User: The surface this antibody Fv covers is an N-terminal helix and a neighbouring loop of HypA, a hydrogenase maturation factor from Clostridium.

Target: MHEVSMICSVIEMVEDIARENNIKKVTKVILKIGEFTCTLNSALNFAFQSIKKNTICSDAVLEIENVNARAFCDKCQREFDIKFTERQCPTCNEYSSNIISGEELLLYRIEGE

Starting binder: VH: EVTLKESGPALVKPTQTLTLTCTFSGFSDDPYDLGIGWIRQPPGKALEWLANIWYNDYKSYNPSLKNRLTISKDTSKNQVVLTMTNMDPVDTATYYCARIEKLYFAVWGQGTMVTVSS VL: DIQMTQSPSSLSASVGDRVTITCLASEDIDDQLAWYQQKPGKAPKLLIYAADNLESGVPSRFSGSGSGTDYTLTISSLQPEDFATYYCQQYYSSPRTFGGGTKVEIK

Structure prediction before any mutation:
Amino acid sequence: MHEVSMICSVIEMVEDIARENNIKKVTKVILKIGEFTCTLNSALNFAFQSIKKNTICSDAVLEIENVNARAFCDKCQREFDIKFTERQCPTCNEYSSNIISGEELLLYRIEGE
Amino acid sequence: EVTLKESGPALVKPTQTLTLTCTFSGFSDDPYDLGIGWIRQPPGKALEWLANIWYNDYKSYNPSLKNRLTISKDTSKNQVVLTMTNMDPVDTATYYCARIEKLYFAVWGQGTMVTVSS
Amino acid sequence: DIQMTQSPSSLSASVGDRVTITCLASEDIDDQLAWYQQKPGKAPKLLIYAADNLESGVPSRFSGSGSGTDYTLTISSLQPEDFATYYCQQYYSSPRTFGGGTKVEIK
């Protein structure tokens, strides 16, 4: 499952960081999730609650910060918000292929002891 | 239905860099369902984990070998590549790639034997 | 790192015998343990995950048990095709670590 694989990679990432920093117990995991990753926050939370059992994250809460999809118009030299179906620059009405945010899956921060 | 196959040189000289390729097929159409690991086994000895790579390009390395290993992927070719620098005779082993399910190795390739000698 | 200690390192058994292999983790691994079978010249094959879950297609004579630090693989009635080396592996923490293996030989 897409969300399951995302969470499994996050758990391994957290394990590596915890090992490198001598963290024994993780209390919070903060992810930045781009709008264009096509993930639902509820599905990510569900996968996290299921998978976190029996891991260093067993008592951790997951926080998700969503990142809007934005593009850059080279012609108008401006950034603008985009959606899957609405990618045209609001100034020149041309399509931009220069996506600058919205595709992220980032482990932004962990907190622990 | 999931298959993996390792390829690379059978013989490497000490100090050279080893490059191994894992070619896989039978994964689902969802490119986000990719986790591949590398494991080695010296002749007559136990298995040793080397590295994992995930669909989102996160990479995890065995700390004892981290400065010698590089793992990368090319999803357009269904390939994962492992590079190991400064090979030594003690690195003589069969090298396996494997599909990760959750956090264990569910499906293994047949392995490729790499001998390091002058 | 979590050390995995298997015992015995080898054993001799006859077809039909009940075989028990143990795996001791240096820390509680909370059932995050897999068992693999490896025949000579072949790749490992997953038998059991999560300590006691039998992988699809694996014969029911294989079973896993244990918790905490102590885990066991049991073959209830040894068959000719079961002569192999068996490895445990923890996936509770990074790095992933394997036991030293148990070679099951014909008596």

What does that surface offer?

Advisor: The helix presents small residues, C8 and S9, beside an acidic stretch of E12, E15 and D16, while the loop carries N54 and T55. Target residues have no prefix; H: and L: mark the binder's heavy and light chains, each numbered sequentially. Every structure and outcome here is a computational prediction, not an assay result.

User: H:Y55 rests against S5 and M6, and L:S94 hydrogen-bonds to D16. Before I order H:Y55H with L:S94G, does the pair hurt binding?

Advisor: Yes, predicted binding suffers, and no reliable pose emerges. Glycine cannot make serine's side-chain bond, and histidine offers a smaller, more polar ring, so either could be responsible.

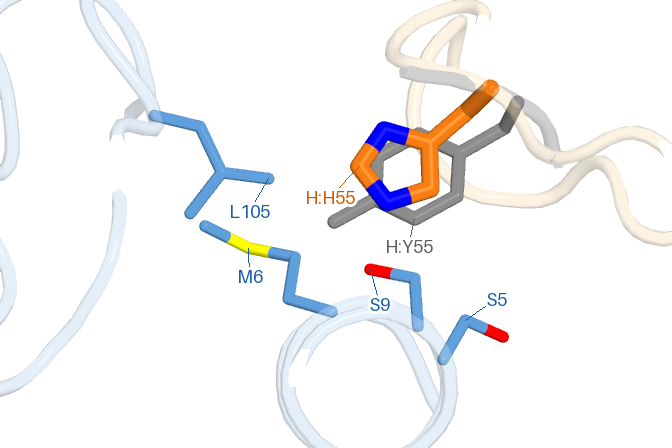
H:Y55H near S5, M6, S9 and L105, with the old side chain gray, the new one orange and target residues blue. In every panel, a dashed line is a polar contact in that particular model; only those that persist from model to model count as bonds in the text.

User: H:N56 hydrogen-bonds to S9 and touches L105, while L:D30 bonds to N54. Would H:N56D with L:D30I bind less well than the start?

Advisor: Yes, less well in the prediction, with an uncertain placement. Aspartate adds negative charge near an acidic helix, and isoleucine removes a polar partner for N54. Both are plausible costs.

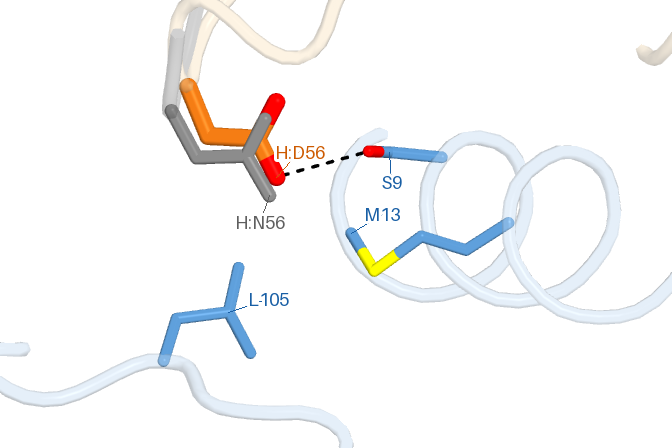
H:N56D beside target residues S9, M13 and L105.

User: H:K102, in CDR-H3, lies against C8. Would H:K102M be worth keeping?

Advisor: No, computed binding declines. Methionine is similarly long but uncharged; without a dependable pose, the contacts do not explain the loss.

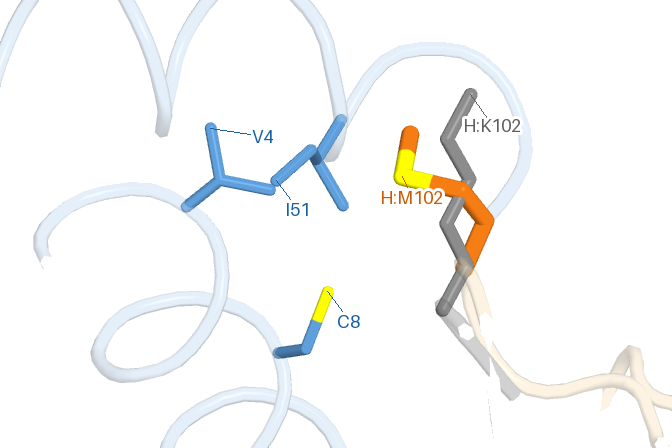
H:K102M with target residues V4, C8 and I51.

User: H:S60 touches E12 and hydrogen-bonds to D16, and L:Q32 leans on N54. Is H:S60H with L:Q32Y an improvement or a regression?

Advisor: A predicted regression, so the start remains the running best. The geometry is unresolved, but either new ring might crowd a site suited to a slimmer polar side chain.

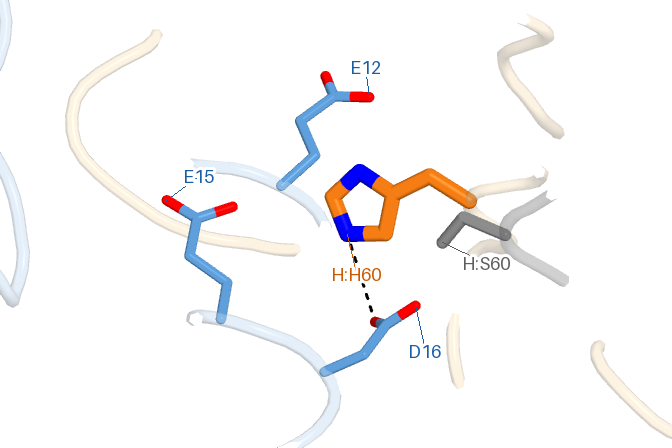
H:S60H near the target's E12, E15 and D16.

User: H:L103 only grazes C8, I11 and E12. Could H:L103W, together with L:Q32L at the N54 contact, cost the binder some grip?

Advisor: No, the modelled grip tightens, and this candidate becomes the running best. H:W103 hydrogen-bonds to the C8 backbone and packs against C8, I11, E12, I51 and T55. H:L32's light-chain namesake, L:L32, hardly reaches N54, and some contacts elsewhere lapse, including L:Y92 with T55. The indole may fill space that leucine leaves open, though this pair alone cannot assign credit.

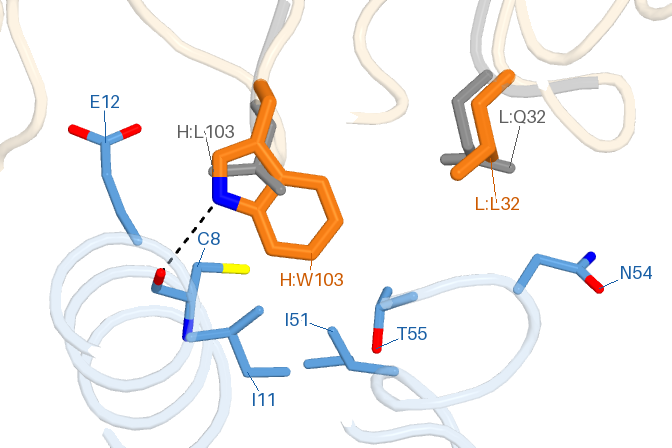
H:L103W and L:Q32L among target residues C8, I11, E12, I51, N54 and T55.

User: In this design H:D30 hydrogen-bonds to the target's H2, and L:Y92 sits against N54. Is binding preserved with H:D30T and L:Y92E?

Advisor: No, it is predicted to fall sharply, leaving no trustworthy pose. Trading an aromatic ring for a carboxylate near an acidic surface is a likely cost, but the H2 bond may matter too.

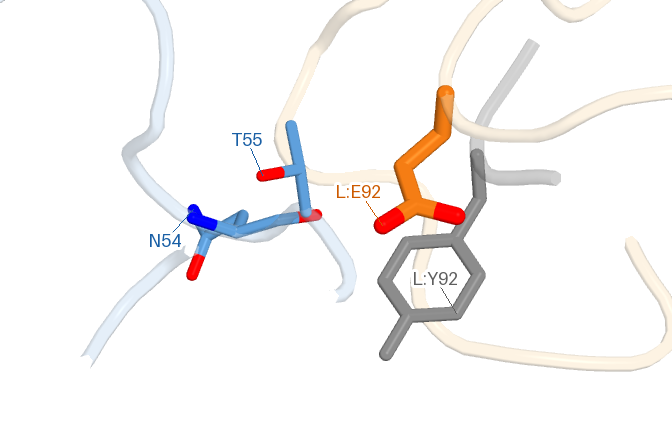
L:Y92E beside the target's N54 and T55.

User: L:L32 just brushes N54. Before L:L32Q goes on the order sheet, does it hurt binding?

Advisor: No, it helps in the model and is carried forward. Glutamine packs against N54, probably a better match for that polar amide. L:Y92 regains T55, and L:S94 adds a backbone hydrogen bond to E15. The running best now differs from the start only by H:L103W, which isolates the tryptophan's benefit.

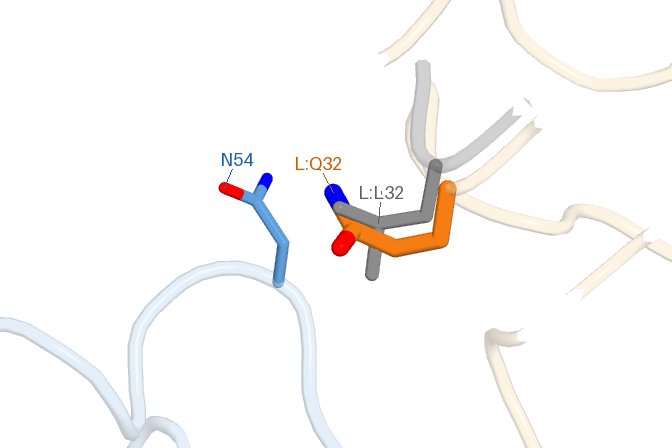
L:L32Q next to the target's N54.

User: H:Y55 covers S5 and M6, H:K102 now skims C8 and I51, and H:W103 spans C8, I11, E12, I51 and T55. Would H:Y55F, H:K102Y and H:W103L together bind less well than the running best?

Advisor: Yes, far less well by computation, with no settled pose. Leucine gives up the indole's breadth and hydrogen bond, a likely cause, although the other substitutions could contribute.

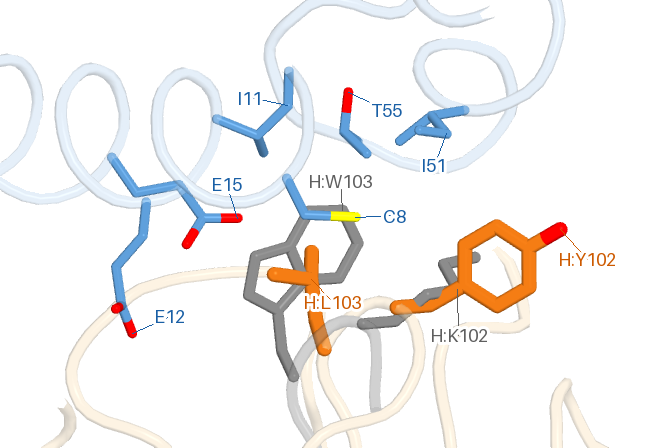
H:W103L and H:K102Y near target residues C8, I11, E12, I51 and T55.

User: Would H:K102Y alone, replacing that light touch on C8 and I51, be worth keeping?

Advisor: Not especially; predicted binding barely changes, and lysine stays. Tyrosine packs against V4, C8 and I51, while H:N52 loses its packing on E12. Positive charge seems dispensable here, and added contact need not bring a gain.

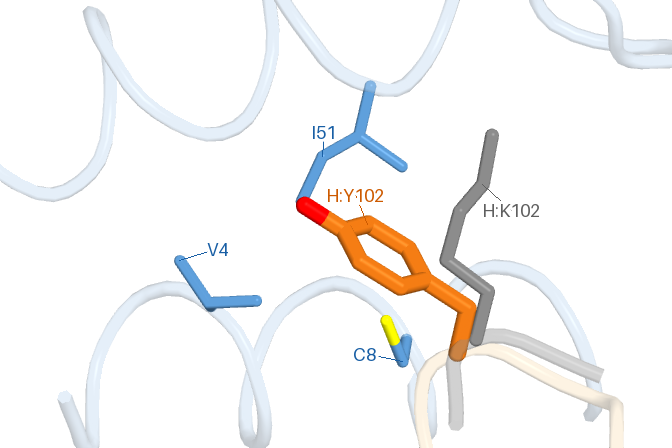
H:K102Y with target residues V4, C8 and I51.

User: H:W103 bonds to the C8 backbone, and L:S94 bonds to E15, D16 and R19. Is H:W103R with L:S94H an improvement or a regression?

Advisor: A large predicted regression, and the binder cannot be placed with confidence. Arginine probably suits the nonpolar I11 and I51 poorly despite the acids nearby, and histidine may disrupt serine's hydrogen bonds.

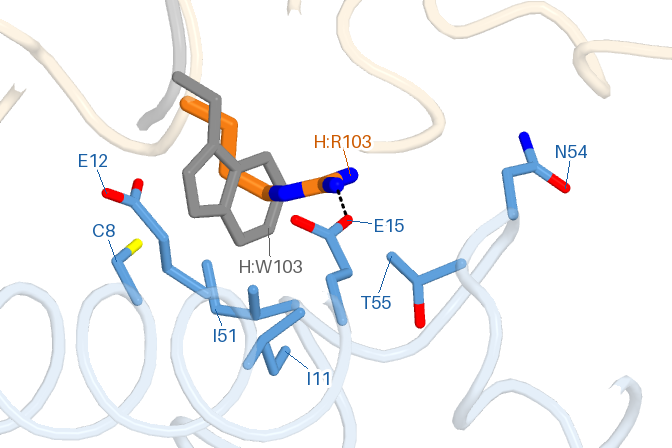
H:W103R among target residues C8, I11, E12, E15 and I51.

User: H:Y58 contacts E12 and M13 and bonds to D16, while L:Y92 covers N54 and T55. Could H:Y58A with L:Y92E cost some grip?

Advisor: Yes, the modelled grip loosens greatly, and the new contacts are uncertain. Each chain loses an aromatic surface. L:Y92E again accompanies a steep drop, though again with a partner.

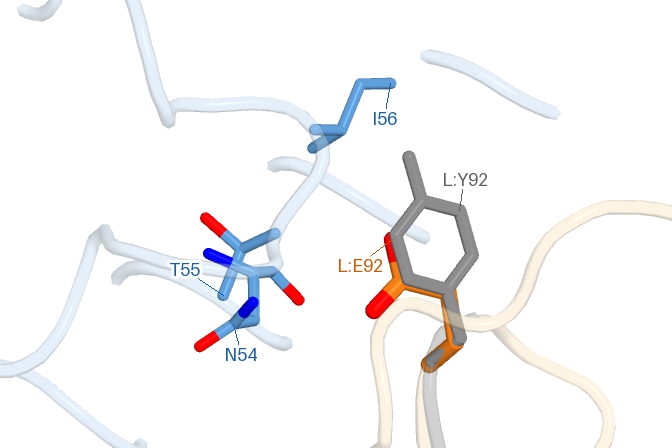
L:Y92E laid onto the earlier design's pose, near N54, T55 and I56.

User: H:Y55 meets S5 and M6, H:S60 bonds to D16, and H:K102 grazes C8 and I51. Is binding preserved with H:Y55M, H:S60A and H:K102Y?

Advisor: No, expected binding is much reduced, with no clear pose. Since H:K102Y alone is neutral, suspicion falls on losing the ring of H:Y55, the hydroxyl of H:S60, or both.

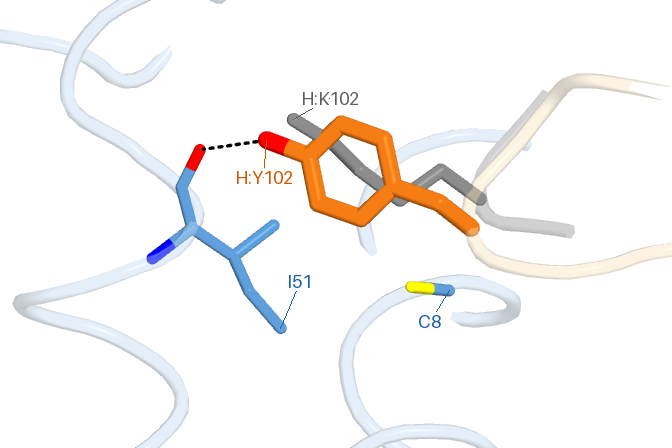
H:K102Y beside the target's C8 and I51.

User: H:K102 and H:W103 both face C8 and I51, the first loosely and the second closely. Before I order H:K102W with H:W103Y, does that hurt binding?

Advisor: Yes, predicted binding suffers badly, and the placement is unreliable. Tyrosine may not reproduce the indole's shape and bond to the backbone, and a tryptophan next door apparently cannot compensate.

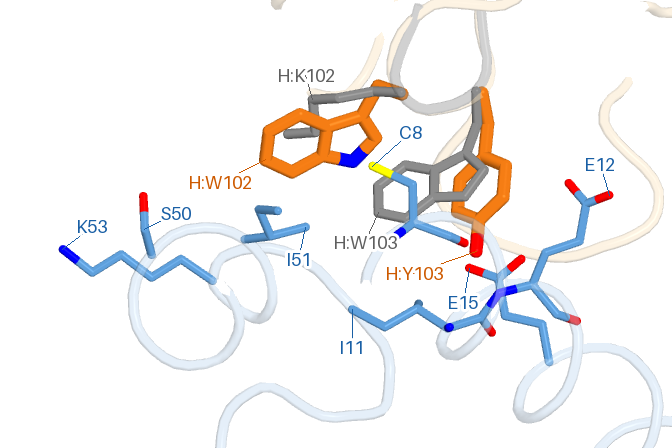
H:W103Y and H:K102W laid onto the earlier design's pose, near C8, I11, E12, S50 and I51.

User: At those same contacts, would H:K102R with H:W103L bind less well than the running best?

Advisor: Yes, far less well in the model, with no convincing pose. Arginine keeps lysine's charge, so the missing tryptophan is the likelier cause.

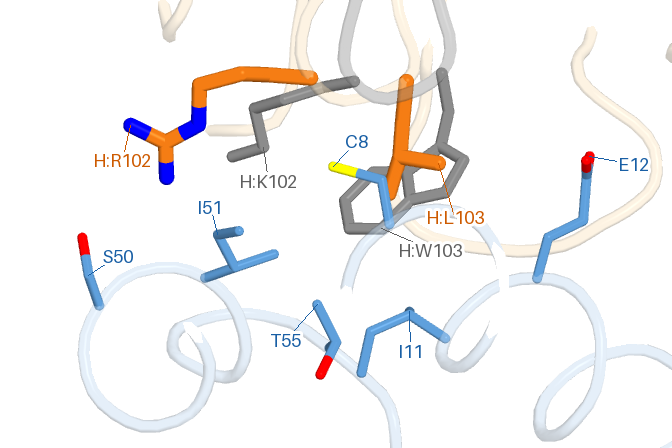
H:W103L and H:K102R near target residues C8, I11, E12, I51 and T55.

User: In CDR-L3, L:Y92 lies on N54 and T55, and L:P95 on R19. Would L:Y92H with L:P95Q be worth adopting?

Advisor: No, computed binding declines. Glutamine still reaches R19, but histidine only skims E15 and N54, and several heavy-chain contacts shift. Thinner packing on the target loop may explain it, as may the loss of proline's rigidity.

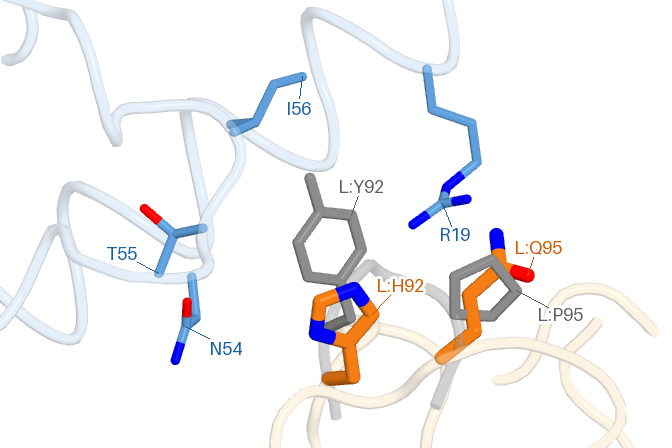
L:Y92H and L:P95Q with target residues R19, N54, T55 and I56.

User: L:S93 scarcely meets E15, H:Y55 rests on S5 and M6, and H:K102 brushes C8 and I51. Are H:Y55F, H:K102Y and L:S93L together an improvement or a regression?

Advisor: A predicted improvement, and all three join the running best. L:L93 packs against E15 and I56, H:F55 keeps S5 and M6, and H:Y102 settles on C8 and I51, although L:S94 loses a hydrogen bond to R19. Leucine's reach to the nonpolar I56 is a plausible source of the gain, but no candidate isolates it.

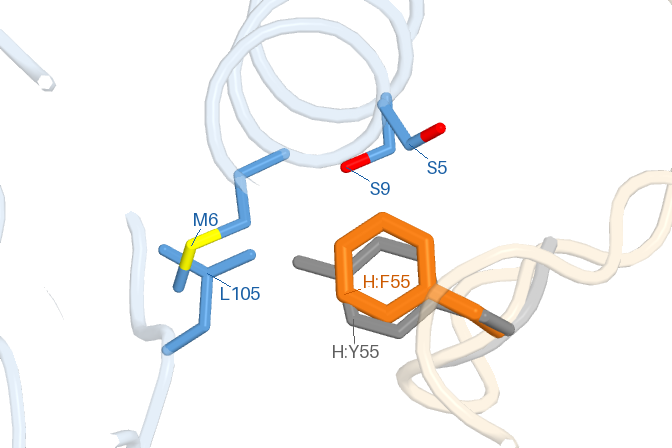
H:Y55F near target residues S5, M6, S9 and L105.

User: H:W103 now contacts C8, I11, I51 and T55, and L:Y92 covers N54, T55 and I56. Could H:W103G with L:Y92D cost some grip?

Advisor: Yes, the predicted grip loosens severely, and no credible pose remains. Glycine presumably leaves a cavity, while aspartate swaps another ring for a charge this acidic surface may repel.

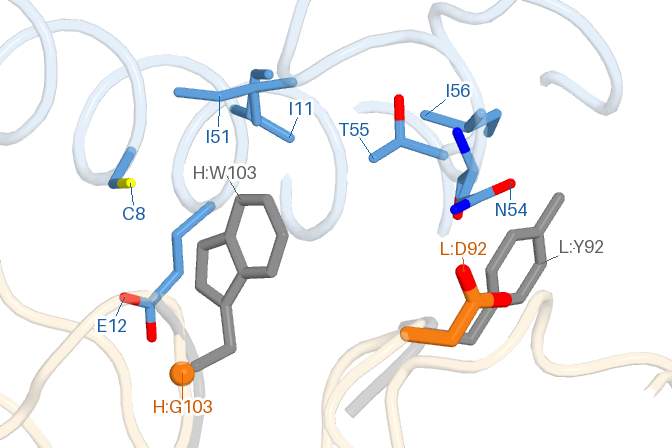
H:W103G and L:Y92D among target residues C8, I11, I51, N54, T55 and I56.

User: Which design ranks highest overall?

Advisor: The one carrying H:Y55F, H:K102Y, H:W103 in place of H:L103, and L:S93L. Its predicted binding is far better than the start's, with moderate confidence in the modelled interface.

Final binder: VH: EVTLKESGPALVKPTQTLTLTCTFSGFSDDPYDLGIGWIRQPPGKALEWLANIWFNDYKSYNPSLKNRLTISKDTSKNQVVLTMTNMDPVDTATYYCARIEYWYFAVWGQGTMVTVSS VL: DIQMTQSPSSLSASVGDRVTITCLASEDIDDQLAWYQQKPGKAPKLLIYAADNLESGVPSRFSGSGSGTDYTLTISSLQPEDFATYYCQQYYLSPRTFGGGTKVEIK

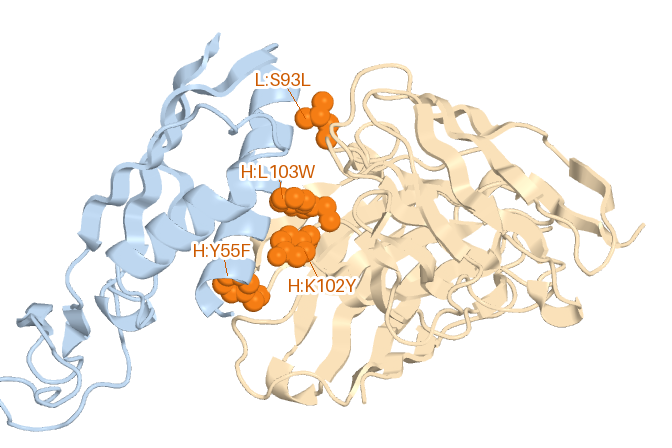
The whole final complex, with the target pale blue, the binder pale orange and side chains that differ from the start as orange spheres.

User: What does this target want from a binder?

Advisor: The predictions most clearly favor tryptophan at H:103, packing among C8, I11, I51 and T55 and bonding to the C8 backbone, and glutamine over leucine at L:32, beside N54.

Evidence from combined substitutions favors aromatic rings at H:55 over S5 and M6, at H:58 against M13, and at L:92 on the target loop. Leucine at L:93 and tyrosine at H:102 fit as part of the best combination. Along the helix, the modelled partners are polar: H:N56 bonds to S9, H:N52 and H:W54 to E12, and the small serines H:S60 and L:S94 to D16. Salt bridges join L:R96 to E12 and E15, and H:K66 to E20, though no candidate tests them.

The predictions disfavor candidates that replace H:W103, strip away those rings, swap out the serines facing D16, or add acidic side chains at H:56 or L:92.